# Nanobody substitutions against ferritin heavy chain

The target is ferritin heavy chain: MQFLNQKTKDYLGKLFLHEMRNAYIYSYVSSYLATIGLEHFAEFFKLRSHEEFKHSEWVREFCEEKNILLDFGSPIEGFDYDLSLQPISAFTQLAYDVEMETNKLWDLFFKMVYEEGNSPLLITLAIKFQDEQNEETKWATDLMDYAENLGDDKSQWQRFDTSFDPHKYDA

The starting nanobody, numbered sequentially along its chain, is: DVQLVESGGGVVQPGGSLRLSCVASGYTSYINQMGWYRQAPGKEREKVAHIRSPTYIDYADSAKGRFTISRDESKNTVYLQMNSLRPEDTAAYYCRAWSTLRRLDYWGQGTLVTVSS

Co-folded model of the target and the binder:
């Protein structure tokens, strides 16, 4: 309970950077949507970017409370996907991909912690993130459903945007 | 890292069928797209099919209606069922696995498909 093994510390560092990178990606999505006039969706992704940064803080603060310094290692990996070269609905697939990757990484973390007989505090952290991922999976799936119904018609997206509540998924 | 191993190539008569398989091994957590490409002698490599999920599949025009891509996630395997093969389908077929989110792009060594009388 007093200390974490190096494998677990390395994985927590990876998860921290992953959540930071998600904030970076959603800030990009927000900016793009603003430039094409989808202001409510732009605000929604701005809020999601802030939430992803908060998730990175949960990982860092967990370690700080135990006097463990995260090893940040490498810089945050670059991001080459250019939404301006894609159909208008592509931002929904991008967000879905981000959330599904996040799900996989936290599921692997839970499995590692559970199988290695680690601290109940680590299991509690994993469950906290899995609960959060349920909400994120929900809105990401909803966005994919919107894209399926609206297609890639800019006018349809602009009309839907005016009625879309950026705070719909706030707790 | 990720390694891709193709199998199922061979020689077949026009109108015949082949099923290509590609098994991915290694750290596949970041891979979210797989696909098939082909390259005939003296030609540029071209897309045949991409698969992201069972409901998001993209075919080249030359493959539509004759080829079917599918994926077994439990086995990290992607398949290409090729029906009604023609001589112009003769090529080396390459498996590709990549990420839309990461700078990760992997290719197999290829499997040869020959369609001839």
């Amino acid at each position: 309970m007093q200390f974490l093994n190096q494998k677990t510390k390395d994985y927590l560092g990876k998860l921290f950077l992953h959540e930071m990178r998600n904030a970076y990606i959603y800030s990009y999505v927000s900016s793009y949507l603003a430039t094409i006039g989808l202001e409510h969706f732009a605000e929604f992704f701005k809020l999601r970017s802030h939430e992803e940064f908060k998730h990175s803080e949960w990982v860092r603060e967990f370690c700080e409370e135990k006097n463990i310094l995260l090893d940040f290692g490498s810089p945050i990996e670059g991001f080459d996907y250019d939404l301006s070269l894609q159909p208008i609905s592509a931002f929904t697939q991008l967000a879905y991909d981000v959330e599904m990757e996040t799900n996989k990484l936290w599921d692997l973390f839970f499995k590692m912690v559970y199988e290695e007989g680690n601290s109940p505090l680590l299991i509690t952290l994993a469950i906290k993130f899995q609960d959060e991922q349920n909400e994120e999976t929900k809105w990401a799936t909803d966005l994919m459903d919107y894209a399926e119904n609206l297609g890639d018609d800019k006018s349809q997206w602009q009309r839907f945007d005016t009625s879309f509540d950026p705070h719909k998924y706030d707790a | 890292d990720v390694q891709l191993v193709e199998s199922g190539g061979g020689v077949v008569q026009p109108g015949g069928s082949l099923r290509l398989s590609c098994v991915a091994s290694g750290y596949t957590s970041y891979i979210n797209q797989m696909g098939w490409y082909r390259q005939a002698p003296g030609k540029e490599r071209e897309k045949v099919a991409h698969i992201r999920s069972p409901t998001y599949i993209d075919y080249a025009d030359s493959a539509k209606g004759r080829f079917t891509i599918s994926r077994d996630e439990s086995k990290n395997t992607v398949y290409l069922q090729m029906n009604s093969l023609r001589p112009e389908d003769t090529a080396a077929y390459y498996c590709r696995a990549w990420s839309t989110l990461r700078r990760l792009d992997y290719w197999g060594q290829g499997t040869l498909v020959t369609v001839s009388s």

All structures and binding effects here are model predictions, and experiments might show something different.

## 1. Ile31Tyr

Binder Ile31, in CDR1, only grazes the target's Lys104. With tyrosine in its place, computed binding goes down, and the variant has no reliable docked position. Losing so marginal a contact hardly explains this, though the larger ring may disturb the loop. The starting design remains the current lead.

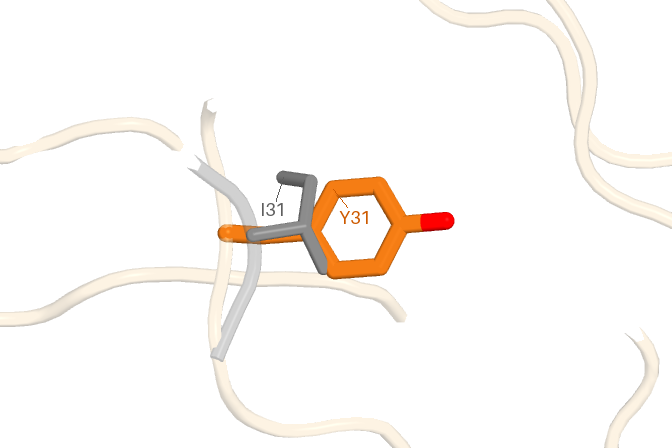
Ile31Tyr overlaid on the earlier pose, with the old side chain gray and the new one orange; target residues, blue in these close-ups, are too distant to be drawn. In every panel, a dashed line is a polar contact in that particular model; only those that persist from model to model count as bonds in the text.

## 2. Ile57Thr

Binder Ile57, in CDR2, makes no consistent contact with the target. The threonine variant is expected to be a stronger binder and becomes the current lead.

Thr57 stays off the target too, but its neighbors adjust. The backbone of binder Ser53 hydrogen-bonds to target Gln93, and binder Pro54 settles against target Tyr96, while binder Arg52 loses its salt bridge to target Asp97. The benefit is probably indirect, through the way CDR2 sits.

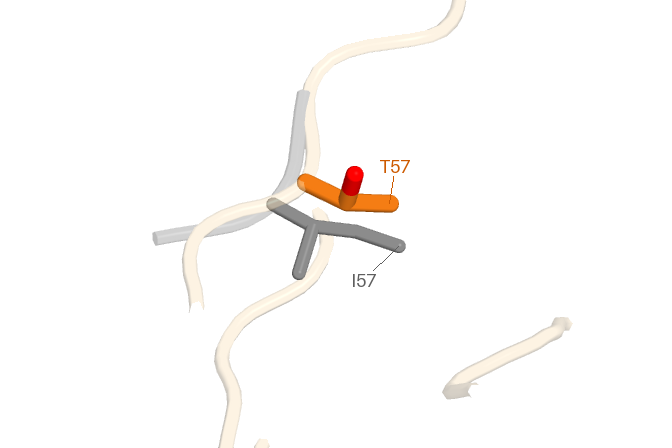
Ile57Thr, with no target residue near enough to be drawn.

## 3. Leu101Glu

Binder Leu101, in CDR3, lies against the target's Asp97, Val98 and Glu101, and its backbone hydrogen-bonds to target Arg21. Glutamate sends computed binding sharply down, leaving no dependable model of the complex. It would replace a hydrophobic contact with a partly buried carboxylate beside acidic target residues, which is likely to be costly. Leucine stays.

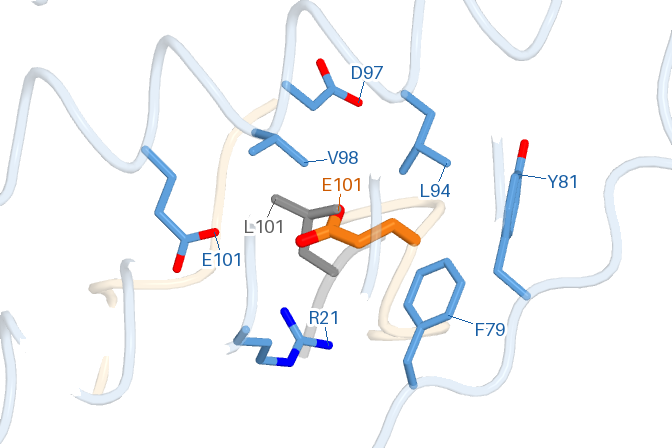
Leu101Glu with target residues Arg21, Leu94, Asp97, Val98 and Glu101.

## 4. Leu101Val

Here the same binder leucine, resting on the target helix around Val98, becomes a smaller hydrophobic residue. This variant is expected to be a much weaker binder than the current lead, and its placement is uncertain. Nonpolar character alone is evidently not enough. Valine is shorter and branches next to the backbone, so it probably cannot fill the space leucine occupies.

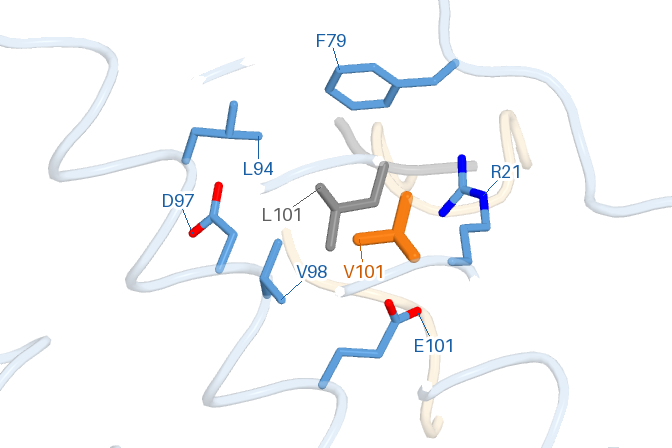
Leu101Val overlaid on the earlier pose, with target residues Arg21, Phe79, Leu94, Asp97, Val98 and Glu101.

## 5. Thr100Asp

Binder Thr100, also in CDR3, hydrogen-bonds to the target's Asp97. Aspartate leaves computed binding about level, and the current lead keeps its threonine.

Asp100 gives up that bond and leans on target Tyr81. Binder Asn32 now touches target Asp97, and binder Arg52 regains its salt bridge there and reaches target Tyr96. Meanwhile, the contacts of binder Ser53 and Pro54 disappear, as does that of binder Leu101 with target Glu101. The gains and losses seem to cancel.

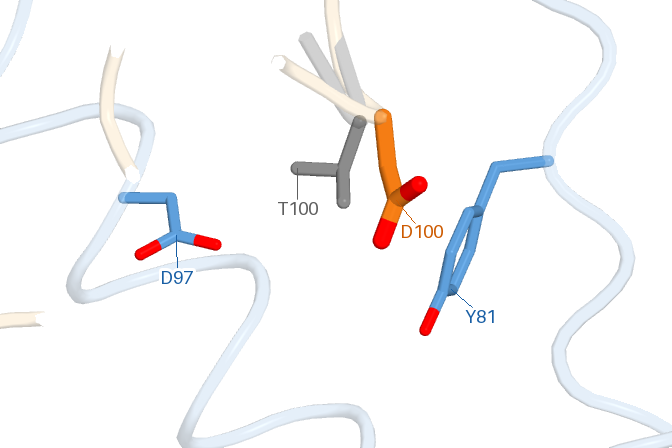
Thr100Asp with target residues Tyr81 and Asp97.

## 6. Tyr30Val

The ring of binder Tyr30, in CDR1, rests on the target's Glu101 and Leu105. Computed binding goes down steeply with valine, and the nanobody can no longer be placed with confidence. A short branched side chain presumably cannot cover the helix surface as a broad aromatic ring does, and it offers no hydroxyl to nearby polar groups. Tyrosine is retained.

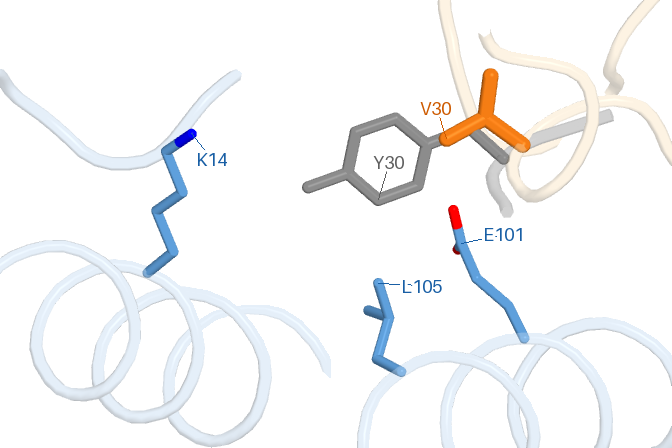
Tyr30Val with target residues Lys14, Glu101 and Leu105.

## 7. Ser29Phe

Binder Ser29, in CDR1, just brushes the target's Glu101, Lys104, Leu105 and Leu108. With phenylalanine, computed binding goes up, and the variant takes over as the current lead.

Phe29 packs against target Lys104 and Leu105, and its backbone hydrogen-bonds to that lysine. The leucine and the aliphatic stem of the lysine likely offer a nonpolar surface that serine was too small to use. Binder Tyr30 leaves target Leu105 and hydrogen-bonds to target Lys14. In CDR2, binder Arg52 recovers its salt bridge to target Asp97, and binder Tyr56 meets target Met144.

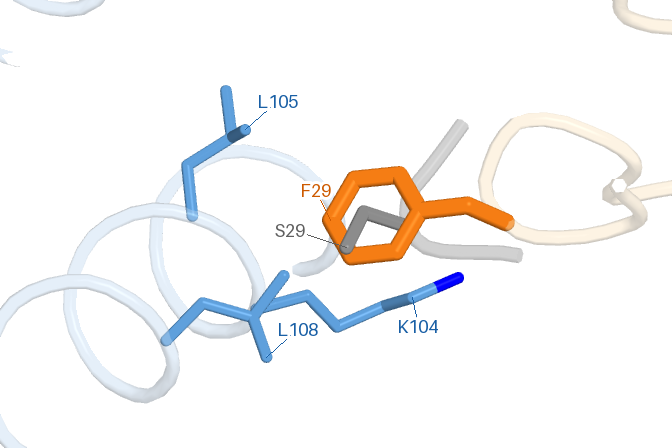
Ser29Phe with target residues Lys104, Leu105 and Leu108.

## 8. Arg102Gln

Binder Arg102, in CDR3, forms salt bridges with the target's Glu77 and Glu101 and hydrogen-bonds to target His18, despite the like charge of target Arg21 nearby. The glutamine variant is expected to be a far weaker binder, with no trustworthy binding geometry, and is set aside. Glutamine can donate hydrogen bonds, but it probably lacks the charge and reach needed to link the target's glutamates.

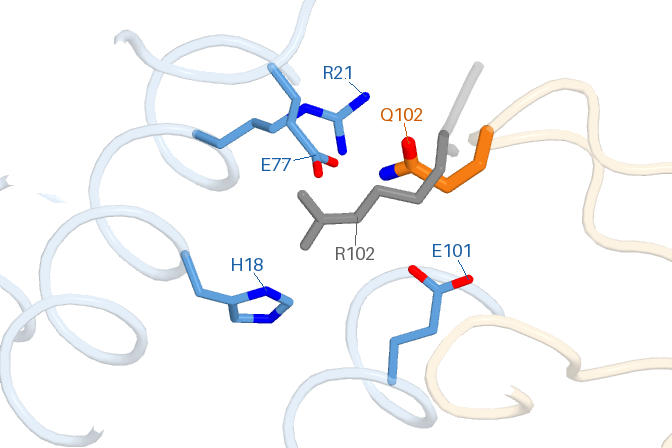
Arg102Gln with target residues His18, Arg21, Glu77 and Glu101.

## 9. Arg102Ser

Serine now replaces the same binder arginine between the target's Glu77, Glu101 and His18. Again computed binding goes far down, and no convincing complex emerges. Both neutral replacements remove any repulsion from target Arg21, so that relief appears to be worth much less than the salt bridges. The current lead keeps Arg102.

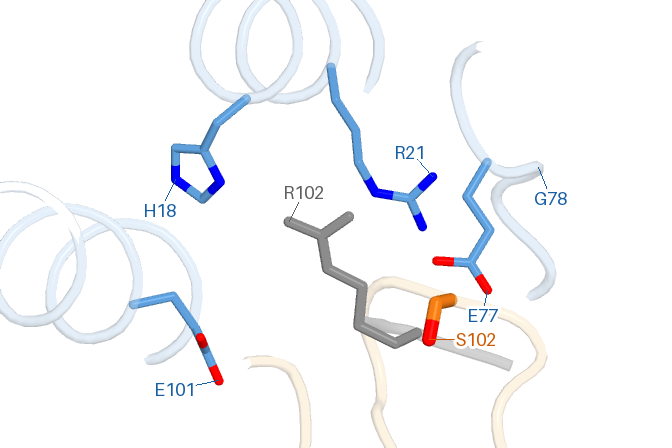
Arg102Ser with target residues His18, Arg21, Glu77, Gly78 and Glu101.

## 10. Phe29Tyr/Ser53Gln

In the current lead, binder Phe29 sits on the target's Lys104 and Leu105, while binder Ser53 makes only glancing contact with target Gln93 and Tyr96. Changing both gives what is expected to be a weaker binder, and neither substitution is kept.

Tyr29 lies on target Glu101 and Leu105, without the backbone bond to target Lys104, and the backbone of Gln53 bonds to target Gln93. Binder Asn32 and Pro54 gain contacts, but binder Tyr30, Tyr56 and Thr100 let go of target Lys14, Met144 and Tyr81, respectively. The added hydroxyl may displace the ring at position 29, although the two substitutions cannot be judged separately.

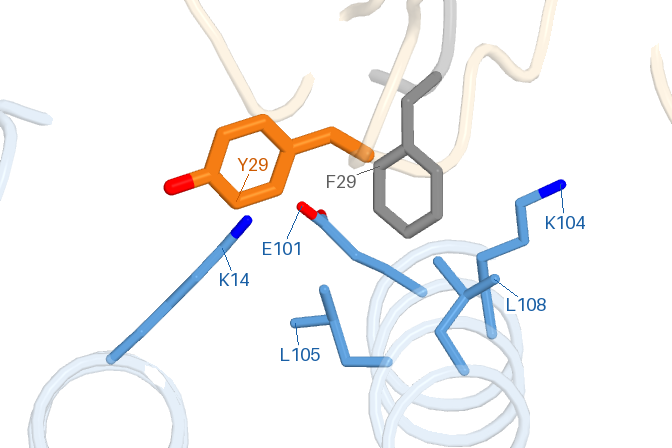
Phe29Tyr with target residues Lys14, Glu101, Lys104, Leu105 and Leu108.

## 11. Tyr56Phe/Arg102Tyr

Binder Tyr56, in CDR2, touches the target's Met144, and binder Arg102 pairs with target Glu77 and Glu101. Computed binding goes down heavily for the double substitution, which yields no credible docking and is dropped. Given the results with glutamine and serine, losing the arginine is the likelier cause, since tyrosine supplies bulk but no positive charge. The effect of Phe56 alone remains unknown.

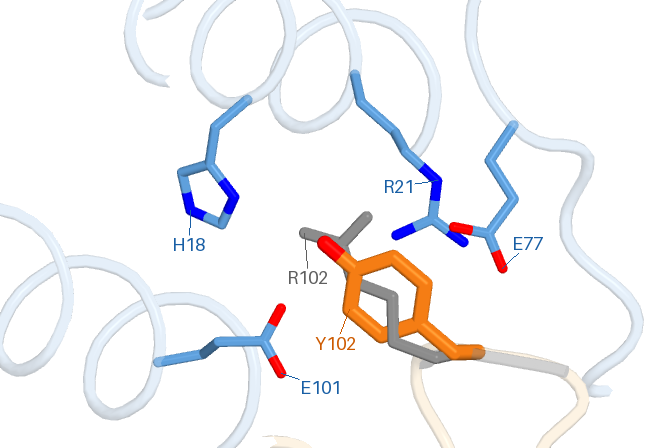
Arg102Tyr overlaid on the earlier pose, with target residues His18, Arg21, Glu77 and Glu101.

## 12. Arg52Glu

Binder Arg52, in CDR2, packs against and hydrogen-bonds to the target's Gln93, and forms a salt bridge with target Asp97. Reversing its charge makes computed binding go down, so arginine stays.

Glu52 preserves the contacts with target Gln93 but puts a negative charge close to target Asp97. Turning an attraction into a repulsion plausibly accounts for the decline. The hydrogen bond from binder Tyr30 to target Lys14 is also lost.

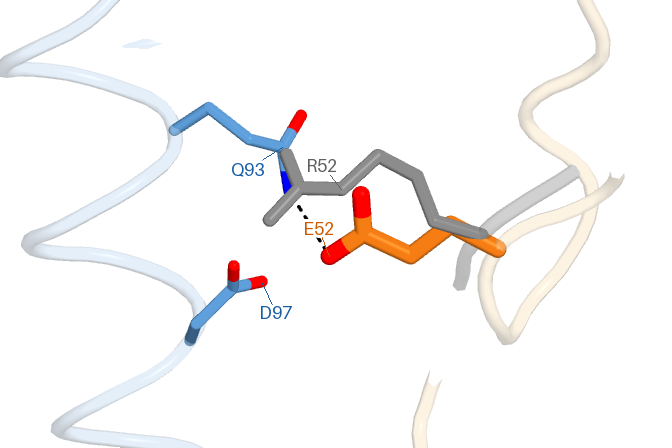
Arg52Glu with target residues Gln93 and Asp97.

## 13. Phe29Asp/Arg52Lys

These substitutions replace the binder's ring on target Lys104 and Leu105 and its arginine at target Gln93 and Asp97. The variant is expected to be a much weaker binder than the current lead and is not carried forward.

Asp29 forms a salt bridge with target Lys14 but also lies against target Leu105 and Leu108, poor neighbors for a carboxylate. Lys52 keeps the salt bridge to target Asp97 and loses target Gln93. CDR1 rearranges, with binder Tyr27 replacing Tyr30 as a hydrogen-bond partner of target Lys14 and the backbone of binder Thr28 bonding to target Lys104. Binder Thr100 leaves target Tyr81. The new polar contacts apparently cannot make up for the lost packing, though either substitution could be responsible.

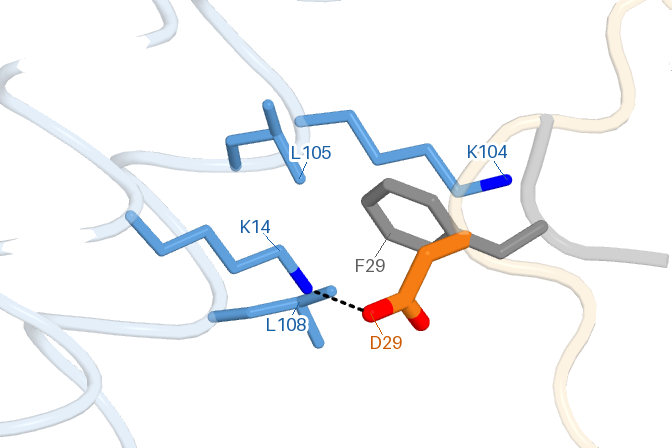
Phe29Asp with target residues Lys14, Lys104, Leu105 and Leu108.

## 14. Tyr56Leu

This time binder Tyr56, which rests on the target's Met144, is changed alone. Computed binding is essentially unchanged, and the current lead stands.

Leu56 packs against target Tyr96 as well as Met144, suggesting that an aliphatic side chain serves this patch about as well as a ring. Binder Tyr30 again loses its hydrogen bond to target Lys14, so that bond alone is probably not decisive.

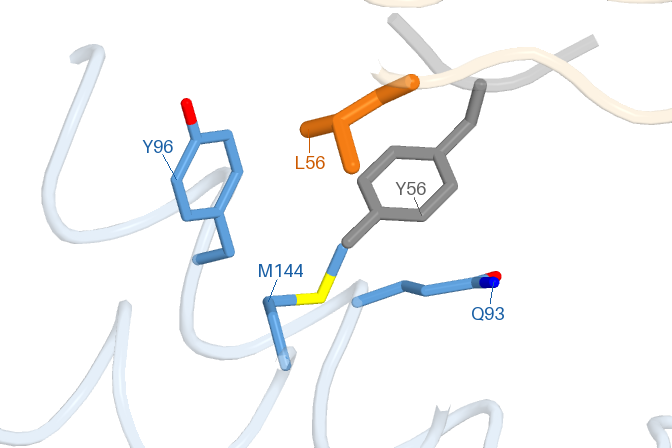
Tyr56Leu with target residues Gln93, Tyr96 and Met144.

## 15. Tyr30Arg

In the current lead, binder Tyr30 lies on the target's Glu101 and hydrogen-bonds to target Lys14. Arginine is expected to make a far weaker binder, and the model finds no clear position for it on the target. Although arginine could in principle pair with the glutamate, it would also bring positive charge near the lysine. Together with the valine result, this suggests that the tyrosine ring itself matters, and it is kept.

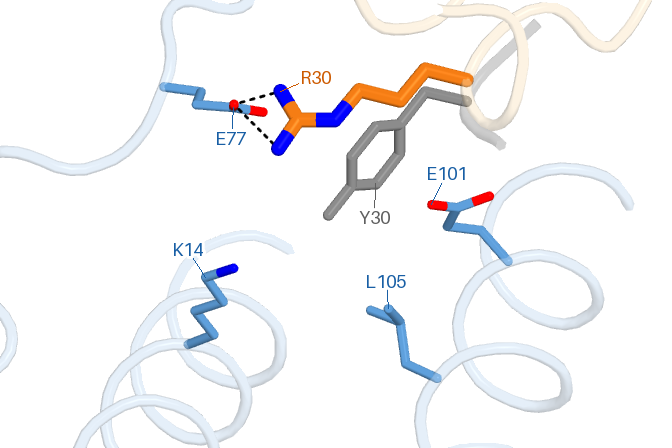
Tyr30Arg with target residues Lys14, Glu77, Glu101 and Leu105.

## 16. Gln33Val/Thr55Arg

Neither binder Gln33, in CDR1, nor binder Thr55, in CDR2, has a lasting contact with the target. When both are replaced, computed binding goes up, and this variant becomes the current lead.

Val33 remains off the target, while Arg55 reaches target Asp145 and forms a salt bridge. Binder Tyr56 hydrogen-bonds to the same aspartate, and binder Asn32 packs against target Asp97. The new charge pair is an appealing explanation, but Val33 could be helping to position its neighbor Asn32, and neither substitution is tested alone.

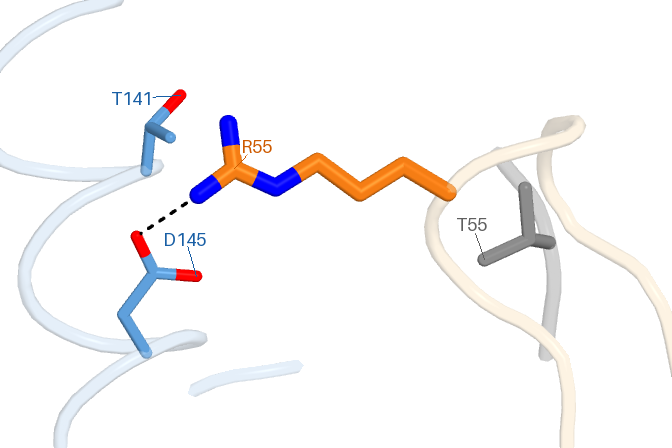
Thr55Arg with target residues Thr141 and Asp145.

## 17. Arg55Lys

Binder Arg55, paired with the target's Asp145, is exchanged for lysine. The variant is expected to be about as strong a binder as the current lead, which keeps its arginine. Lys55 makes the same salt bridge, so either long, positively charged side chain seems to suit this site.

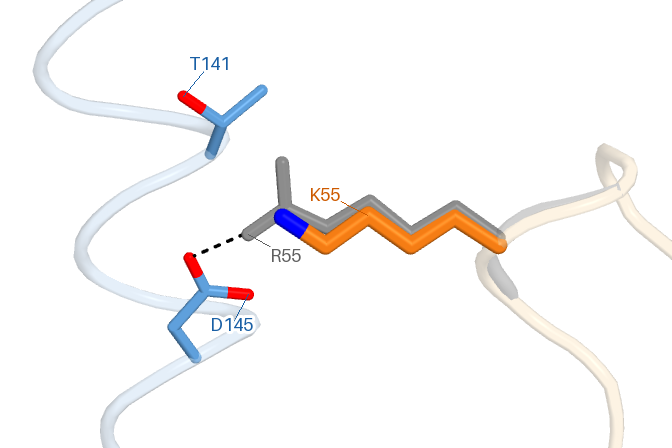
Arg55Lys with target residues Thr141 and Asp145.

## What this target wants from a binder

The best design carries Ser29Phe/Gln33Val/Thr55Arg/Ile57Thr. It is expected to be a much stronger binder than the starting nanobody, and its interface is modelled with confidence.

Its sequence is: DVQLVESGGGVVQPGGSLRLSCVASGYTFYINVMGWYRQAPGKEREKVAHIRSPRYTDYADSAKGRFTISRDESKNTVYLQMNSLRPEDTAAYYCRAWSTLRRLDYWGQGTLVTVSS

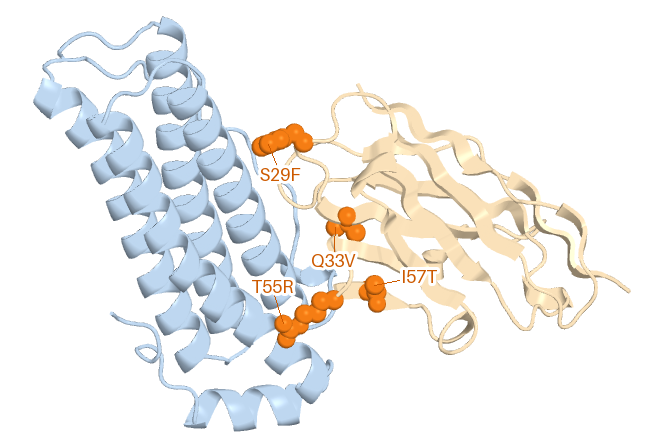
The final complex, with the target pale blue, the binder pale orange and the side chains that differ from the start shown as orange spheres.

In CDR3, the predictions favor leucine at binder position 101, against target Val98 and its acidic neighbors, and arginine at 102, bridging target Glu77 and Glu101. Binder Arg103 pairs with target Asp80 but was never varied. Binder position 100 accepts threonine or aspartate.

In CDR1, they favor aromatic side chains: binder Phe29 on target Lys104, Leu105 and Leu108, and binder Tyr30 on target Glu101, near Lys14.

In CDR2, they favor positive charge facing the target's aspartates, with binder Arg52 at Asp97 and arginine or lysine at binder position 55 beside Asp145. Tyrosine or leucine at binder position 56 can cover target Tyr96 and Met144, although leucine was tried only before Arg55 arrived. Binder Thr57 appears to help without touching the target.

The predictions argue against shortening or charging binder Leu101, neutralizing Arg102, replacing the Tyr30 ring, placing an acid at 52 or putting tyrosine at 31. Tyrosine and aspartate at binder position 29 also look unfavorable, though each was tested only alongside another substitution.